Mutations in a nanobody designed against a B3 domain-containing protein

Target, a B3 domain-containing protein of the At2g33720 family from Phaseoleae (possibly a single domain of it): MTTMNPQNVQENLETTEQEDDSDPETLESQAGPWKIKKKLQIFDLNKRLLVLKRQAERFVLPVLEASDDEIEKGYEVDIWDVDTKTTHSLIFQKRSKSYVFTGNWNEDFCKRRDLKLYDTVGLYWDPSNKCFDFSVLEVRKDRV

Starting nanobody, numbered sequentially rather than by an antibody scheme: EVQLVESGGGLVQAGGSLRLSCVASGIDISNSWMAWYRQPPGNERDWVATIGSARTYYADSVKGRFTVSRDNAKNTLYLQMNSLEPEDTATYYCWDRNSDIWGQGTLVTVSS

Structure prediction before any mutation:
């Protein structure tokens, strides 16, 4: 059955990384360095993209030159969309049990890229360019 | 056609200042992801500073001394370099990530 259980929406996010049954490697590096892969849920299709606490602590917080107070107030970060080769910004902010990318998320990502439920997006920190790279990694084939 | 042209380099005493310019033609660099790189003599090209949509970013070796900025009306990227040190000697290049275009470079020599 395809009906989601609302109480378990975030459960799909905790399984973001599938272990390859195979060796690591060359194909996974071709799939990119996407440390944050997220299959979009209904709550991600408006004003914010939810980032799990463990993902934020491993892949976002260590690379930002921001204090805890700045993150609580909202810290503006630059985003490079690798698919469209365009520059955007989002606000990274702490919530009670998680973190979010918010600010221009709806306008510059959801609307601009026509993001839909269950599309998969990726984010990673690019140390060479000092920004987060964004891509739409997978689009559900039955949407238009 | 499309190009980036750096200028403003030259010889300067340690402790001095220079402002580099990177004038874009054939493309609009408003809100582009742009960066300054430098190549010291006989060495690889190193990242210096970046201007994004929201923030500026600096290599640790230049923080507090260099400032990157952009004048959209003049379609020009700047690098203000203060408190110059001999290790800042290099050819400086601008790069526009959105178009993947590099300038030809401008030489900065800092003498002690």
């Amino acid at each position: 059955m395809t009906t989601m259980n609302p109480q378990n929406v975030q459960e799909n996010l905790e399984t973001t990384e599938q272990e390859d049954d195979s060796d690591p490697e060359t194909l996974e590096s071709q799939a990119g360095p996407w440390k944050i892969k997220k299959k979009l849920q209904i709550f991600d299709l408006n004003k914010r993209l939810l980032v799990l606490k463990r993902q934020a602590e491993r892949f976002v917080l260590p690379v930002l030159e921001a204090s805890d107070d700045e993150i609580e107030k909202g810290y503006e970060v630059d985003i490079w969309d690798v698919d469209t080769k365009t520059t955007h910004s989002l606000i990274f902010q702490k919530r009670s049990k998680s973190y979010v990318f918010t600010g221009n998320w709806n306008e510059d990502f959801c609307k601009r890229r026509d993001l839909k439920l269950y599309d998969t997006v990726g984010l990673y920190w690019d140390p060479s360019n000092k920004c987060f790279d964004f891509s739409v990694l997978e689009v559900r084939k039955d949407r238009v | 056609e499309v190009q980036l042209v750096e200028s403003g380099g030259g010889l300067v005493q340690a402790g001095g200042s220079l402002r580099l310019s990177c004038v874009a033609s054939g493309i609009d660099i408003s809100n582009s992801w742009m960066a300054w790189y430098r190549q010291p003599p006989g060495n690889e090209r190193d990242w210096v500073a970046t201007i994004g949509s929201a923030r500026t970013y600096y290599a640790d070796s230049v923080k507090g001394r260099f400032t990157v900025s952009r004048d959209n009306a003049k379609n020009t990227l700047y690098l203000q370099m203060n408190s110059l040190e001999p290790e800042d000697t290099a050819t400086y290049y601008c790069w526009d990530r959105n178009s993947d275009i590099w300038g030809q470079g401008t030489l900065v020599t800092v003498s002690s």

All structures and effects on binding are computed predictions, not measurements.

1. The binder mutation p.Tyr57Phe, in CDR2, sharply reduces predicted binding. In the parent, here the starting design, Tyr57 hydrogen-bonds to target Asp78 and rests against target Lys130. Phenylalanine keeps the ring but lacks the hydroxyl, and the candidate cannot be placed reliably on the target. The hydroxyl therefore seems important in this parent, which is retained.

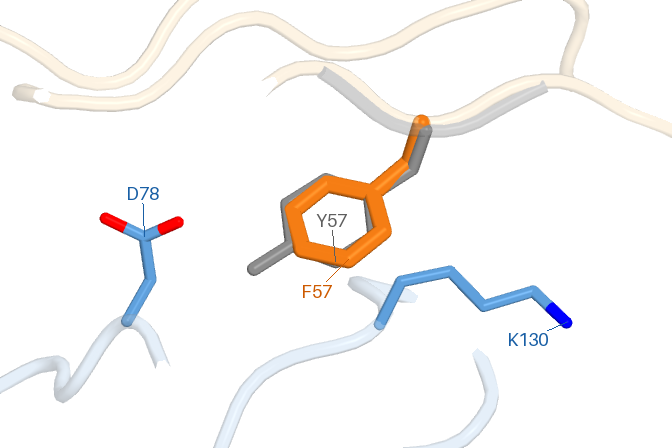
Binder p.Tyr57Phe is overlaid on the parent's pose, with the old side chain in gray, the new one in orange, and target Asp78 and Lys130 in blue. Only one of the repeated predictions is pictured each time, with dashes for its possible hydrogen bonds; a bond that most other predictions lack is treated as absent in the text.

2. With p.Ser53Thr in CDR2 and p.Arg97His in CDR3, predicted affinity falls steeply. The parent's Ser53 makes a backbone hydrogen bond to target Asp78 and contacts His88. Its Arg97 lies against target Trp80 and Asn129 and forms salt bridges with Asp126 and Asp133. A shorter, mostly neutral histidine would probably lose those bridges, but the candidate's binding mode is uncertain and the two mutations cannot be separated.

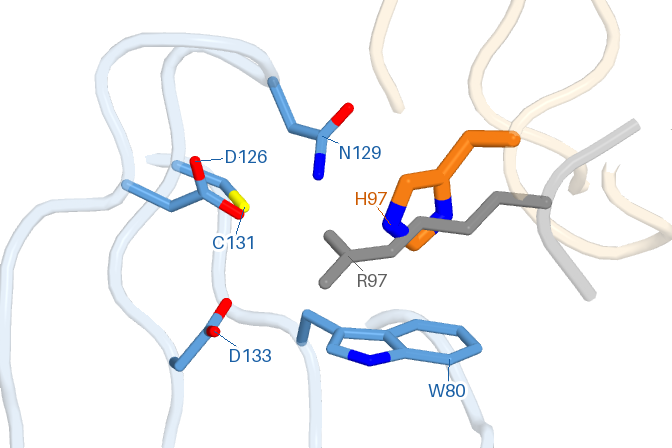
Binder p.Arg97His is shown with target Trp80, Asp126, Asn129, Cys131 and Asp133.

3. Alone, p.Arg97Ser is predicted to destabilize the complex severely. No dependable arrangement of the two chains emerges. Serine has neither the charge to pair with target Asp126 and Asp133 nor the length to lie along Trp80, which suggests that this acidic patch needs a long, positive side chain. The parent keeps Arg97.

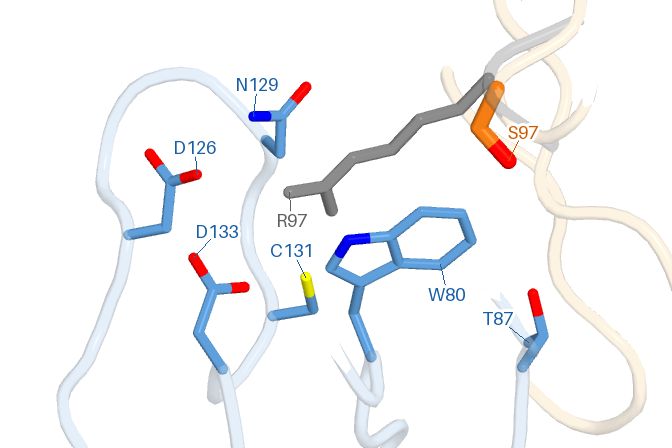
Binder p.Arg97Ser is overlaid on the parent's pose near target Trp80, Asp126, Asn129 and Asp133.

4. Computed binding goes down with p.Ser32Asp in CDR1. The parent's Ser32 only grazes target Thr87, and the candidate has no well-defined pose, so the contacts do not explain the loss. The parent is unchanged.

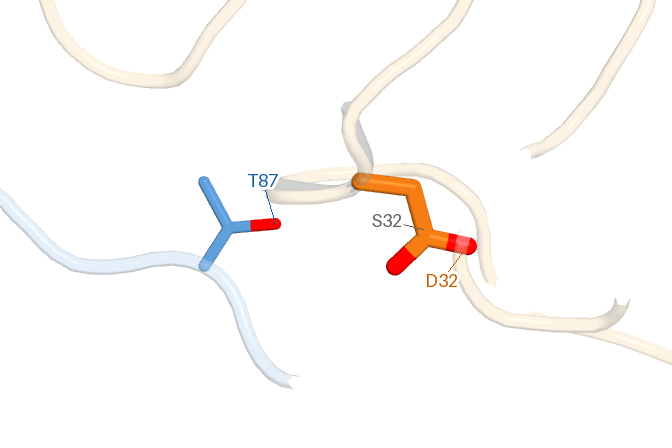
Binder p.Ser32Asp is shown beside target Thr87.

5. The candidate carrying p.Tyr57Trp has much weaker predicted binding. Its position on the target is unresolved. Tryptophan is aromatic and can donate a hydrogen bond, but it is bulkier than tyrosine and its donor sits elsewhere. As with phenylalanine, an aromatic ring alone appears insufficient beside target Asp78 and Lys130, and binder Tyr57 stays.

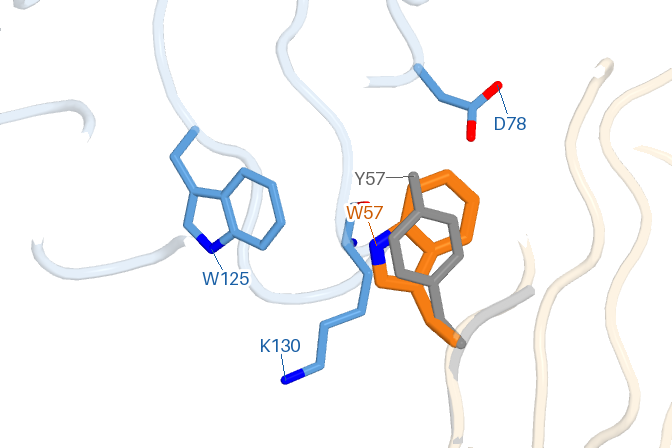
Binder p.Tyr57Trp is overlaid on the parent's pose near target Asp78, Trp125 and Lys130.

6. Introducing p.Ser32Tyr greatly reduces predicted binding. A large ring replaces a serine in marginal contact with target Thr87, and the complex is no longer modelled with confidence. Since aspartate also fares poorly, the binder's CDR1 may prefer a small, neutral residue here, although no contact establishes why.

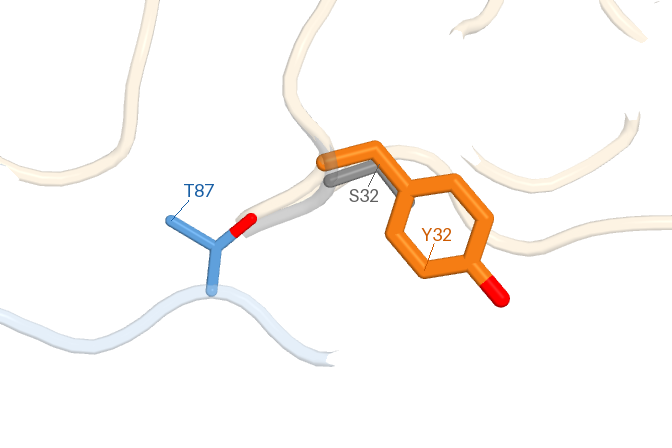
Binder p.Ser32Tyr is shown beside target Thr87.

7. Together, p.Ser53Trp and p.Arg97Val make predicted affinity fall far below the parent's. The candidate has no trustworthy pose. Valine cannot form salt bridges with target Asp126 and Asp133, and tryptophan adds considerable bulk near target His88. Losing the arginine could suffice, given candidate 3, so the effect of binder Trp53 remains unknown. Neither mutation is kept.

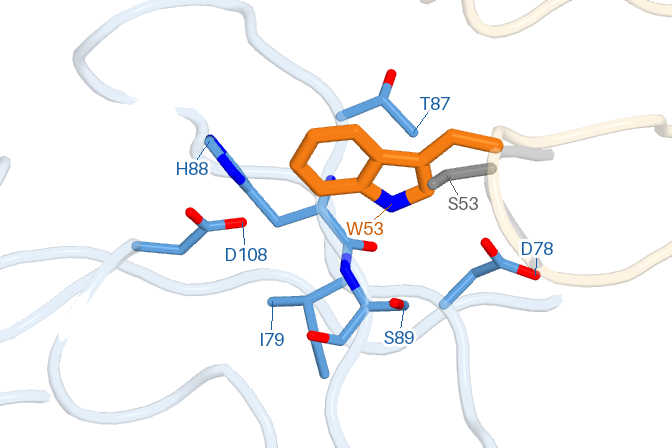
Binder p.Ser53Trp is overlaid on the parent's pose near target Asp78, Thr87, His88 and Ser89.

8. With p.Ser53Leu, predicted binding is stronger. Binder Leu53 preserves the backbone hydrogen bond to target Asp78 and the contact with His88, and now also reaches Thr87. Next to it, binder Ala54 gains a contact with target Val77. The larger, nonpolar side chain probably covers these target strands more fully while leaving the main-chain bond intact. This candidate becomes the parent.

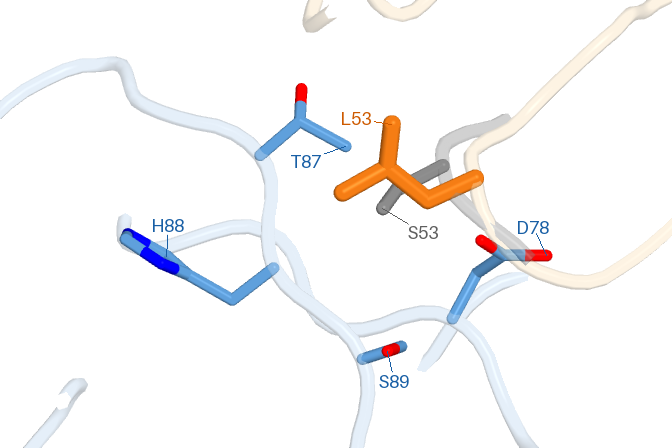
Binder p.Ser53Leu is shown with target Asp78, Thr87, His88 and Ser89.

9. The CDR3 mutation p.Asn98Asp is predicted to destabilize the complex strongly. The parent's Asn98 hydrogen-bonds to target Thr87, whereas the candidate cannot be positioned with confidence. Aspartate is similar in size but exchanges an amide donor for a negative charge, which may be poorly accommodated in this parent's interface. The mutation is not adopted.

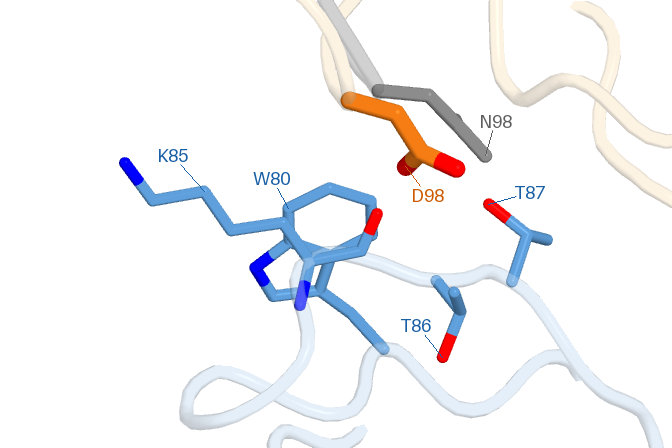
Binder p.Asn98Asp is overlaid on the parent's pose near target Trp80, Lys85, Thr86 and Thr87.

10. Computed binding goes down sharply with p.Arg55Leu in CDR2. The parent's Arg55 lies against target Tyr75 and hydrogen-bonds both to it and to the main chain of Glu76, while its own backbone bonds to target Asp78. The candidate's placement is unreliable. Leucine has no side-chain donors, so the loss of polar anchoring on this strand is a likely cause. Arg55 is retained.

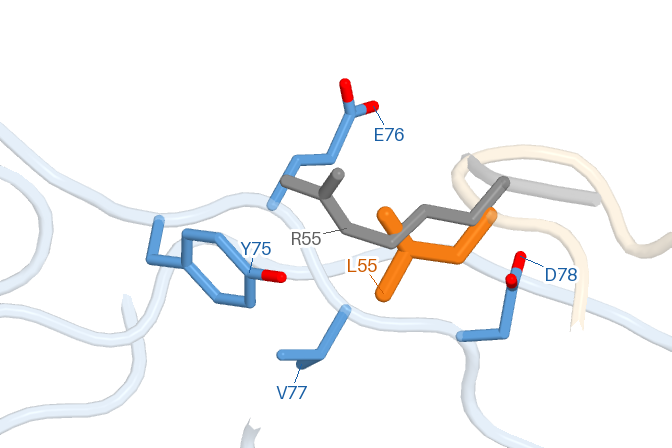
Binder p.Arg55Leu is shown with target Tyr75, Glu76, Val77 and Asp78.

11. For p.Asn31Asp in CDR1, predicted binding is weaker. Both the old and the new side chain only brush target Thr87, so no altered contact accounts for the result. Added negative charge might be unfavorable toward a site with several acidic residues. The parent stands.

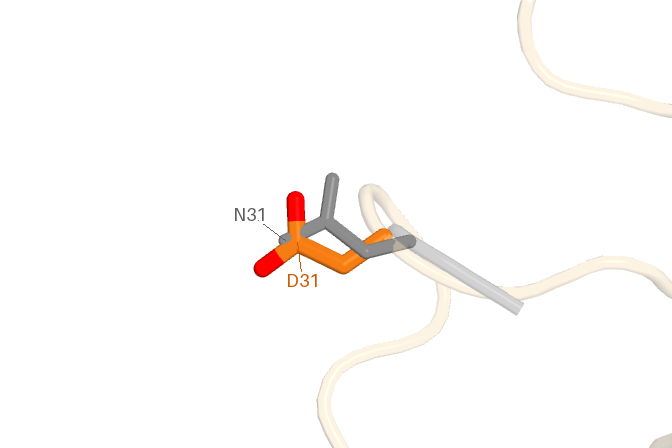
Binder p.Asn31Asp is shown with no target residue close enough to be drawn.

12. Combining p.Ser32Asp and p.Tyr57Met reduces predicted binding. Binder Asp32, like serine, scarcely meets target Thr87. Binder Met57 still rests on target Lys130 but lacks the hydrogen bonds that Tyr57 makes in this parent to target Asp78 and the Lys130 main chain. Those losses may matter, but p.Ser32Asp is unfavorable alone in candidate 4, so either mutation could be responsible. Neither is carried forward.

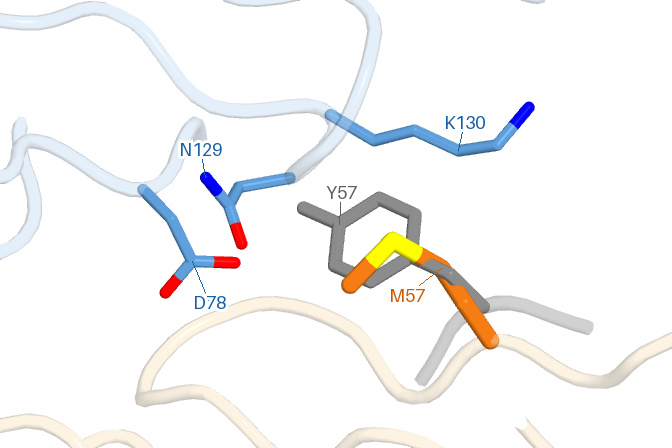
Binder p.Tyr57Met is shown with target Asp78, Asn129 and Lys130.

13. When p.Trp33Leu in CDR1 accompanies p.Asn98Asp, predicted affinity rises. The parent's Trp33 spreads across target Asp78, Thr87, Asn129, Lys130 and Cys131. The smaller Leu33 contacts just Thr87 and Cys131 and makes a backbone hydrogen bond to Thr87. Binder Asp98 keeps a hydrogen bond to target Thr87, adds another to its main chain and touches Thr86. Elsewhere, binder Ala54 settles against target Asp78 and binder Trp95 against target Asn129, while binder Tyr57 loses its bond to Asp78. This candidate differs from candidate 9 only at position 33, so leucine is favored over tryptophan when Asp98 is present, perhaps because it lets CDR3 sit closer to the target. Leu33 is untested without Asp98, and both pass into the new parent.

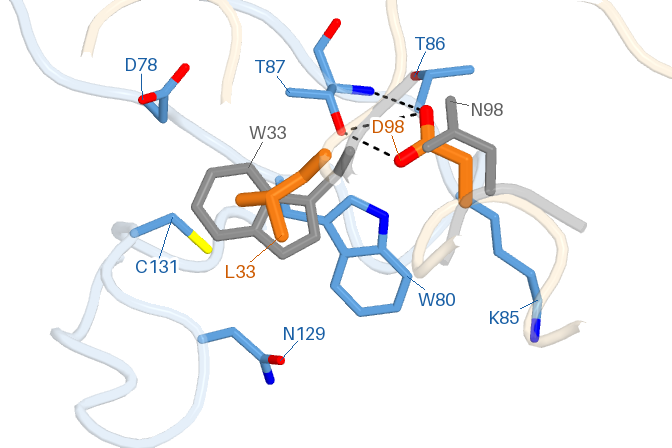
Binder p.Trp33Leu and p.Asn98Asp are shown with target Asp78, Trp80, Thr86, Thr87, Asn129 and Cys131.

14. Predicted binding is much weaker with p.Leu33Phe. Binder Phe33 contacts target Asn129 as well as Thr87 and Cys131, but loses the backbone hydrogen bond to Thr87. Binder Ala54 and Trp95 also lose their packing against target Asp78 and Asn129, respectively. Restored hydrogen bonds from binder Tyr57 to target Asp78 and the Lys130 main chain do not compensate, nor does a contact between binder Asp98 and target Trp80. As in candidate 9, an aromatic residue at position 33 seems to combine poorly with Asp98. Leu33 stays.

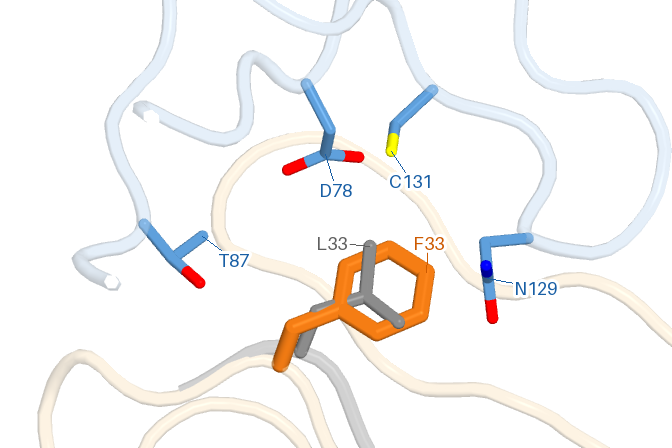
Binder p.Leu33Phe is shown with target Asp78, Thr87, Asn129 and Cys131.

15. The pair p.Arg55Ser and p.Asp98Thr sends computed binding steeply down. Binder Ser55 retains the backbone bond to target Asp78 but gives up arginine's interactions with Tyr75 and Glu76. Binder Thr98 only skims target Trp80, Lys85 and Thr87, without aspartate's hydrogen bonds. Binder Leu33 also loses its hold on target Thr87, and binder Ala54 its packing against target Asp78. Anchoring on both strands appears to loosen, though each mutation's share is unknown. The parent is kept.

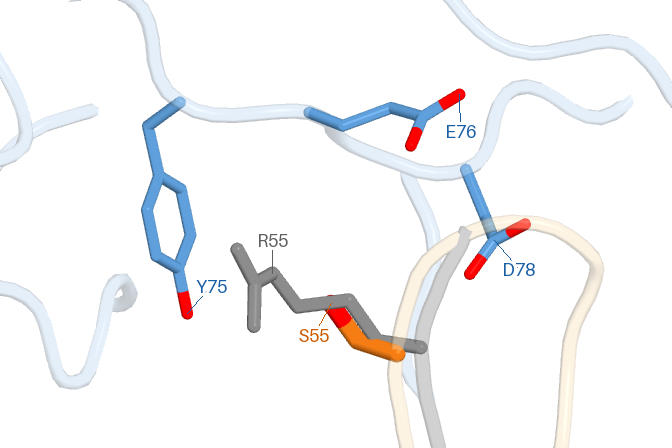
Binder p.Arg55Ser is shown with target Tyr75, Glu76 and Asp78.

The best design overall is candidate 13, which carries p.Trp33Leu, p.Ser53Leu and p.Asn98Asp. Its interface is confidently modelled, and its predicted binding is far stronger than that of the starting nanobody.

Final sequence: EVQLVESGGGLVQAGGSLRLSCVASGIDISNSLMAWYRQPPGNERDWVATIGLARTYYADSVKGRFTVSRDNAKNTLYLQMNSLEPEDTATYYCWDRDSDIWGQGTLVTVSS

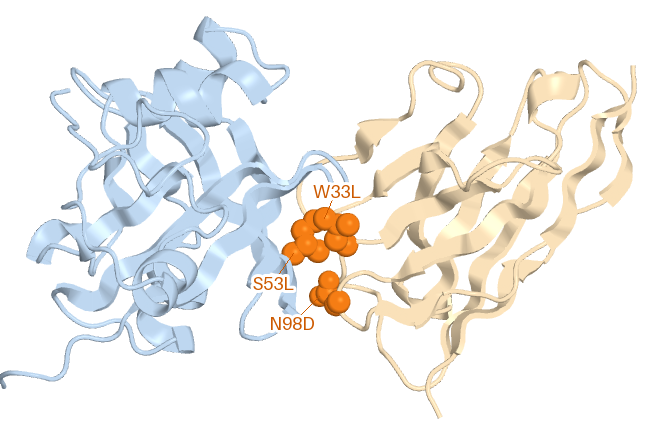
The whole final complex is shown with the target in pale blue, the binder in pale orange and the side chains that differ from the start as orange spheres.

The predictions favor a binder that holds the target strands at Tyr75–Asp78 and Thr86–His88 while supplying a positive charge to Asp126 and Asp133. Binder residues 53–55 make backbone hydrogen bonds to target Asp78, with nonpolar leucine favored at 53 and the long hydrogen-bond donor arginine at 55. Binder Arg97 supplies the charge. Around target Thr87, the preferred binder combination is a medium-sized aliphatic residue, Leu33, with a hydrogen-bond acceptor, Asp98. Binder Trp47 and Tyr57 cover target Lys130, and binder Trp95 meets target Asn129. Tyrosine is the preferred residue tried at 57, although the final design does without its bond to Asp78.

The predictions disfavor short or uncharged replacements for either binder arginine, an aromatic residue at 33 alongside Asp98, aspartate at 31 or 32, and a bulky tyrosine at 32.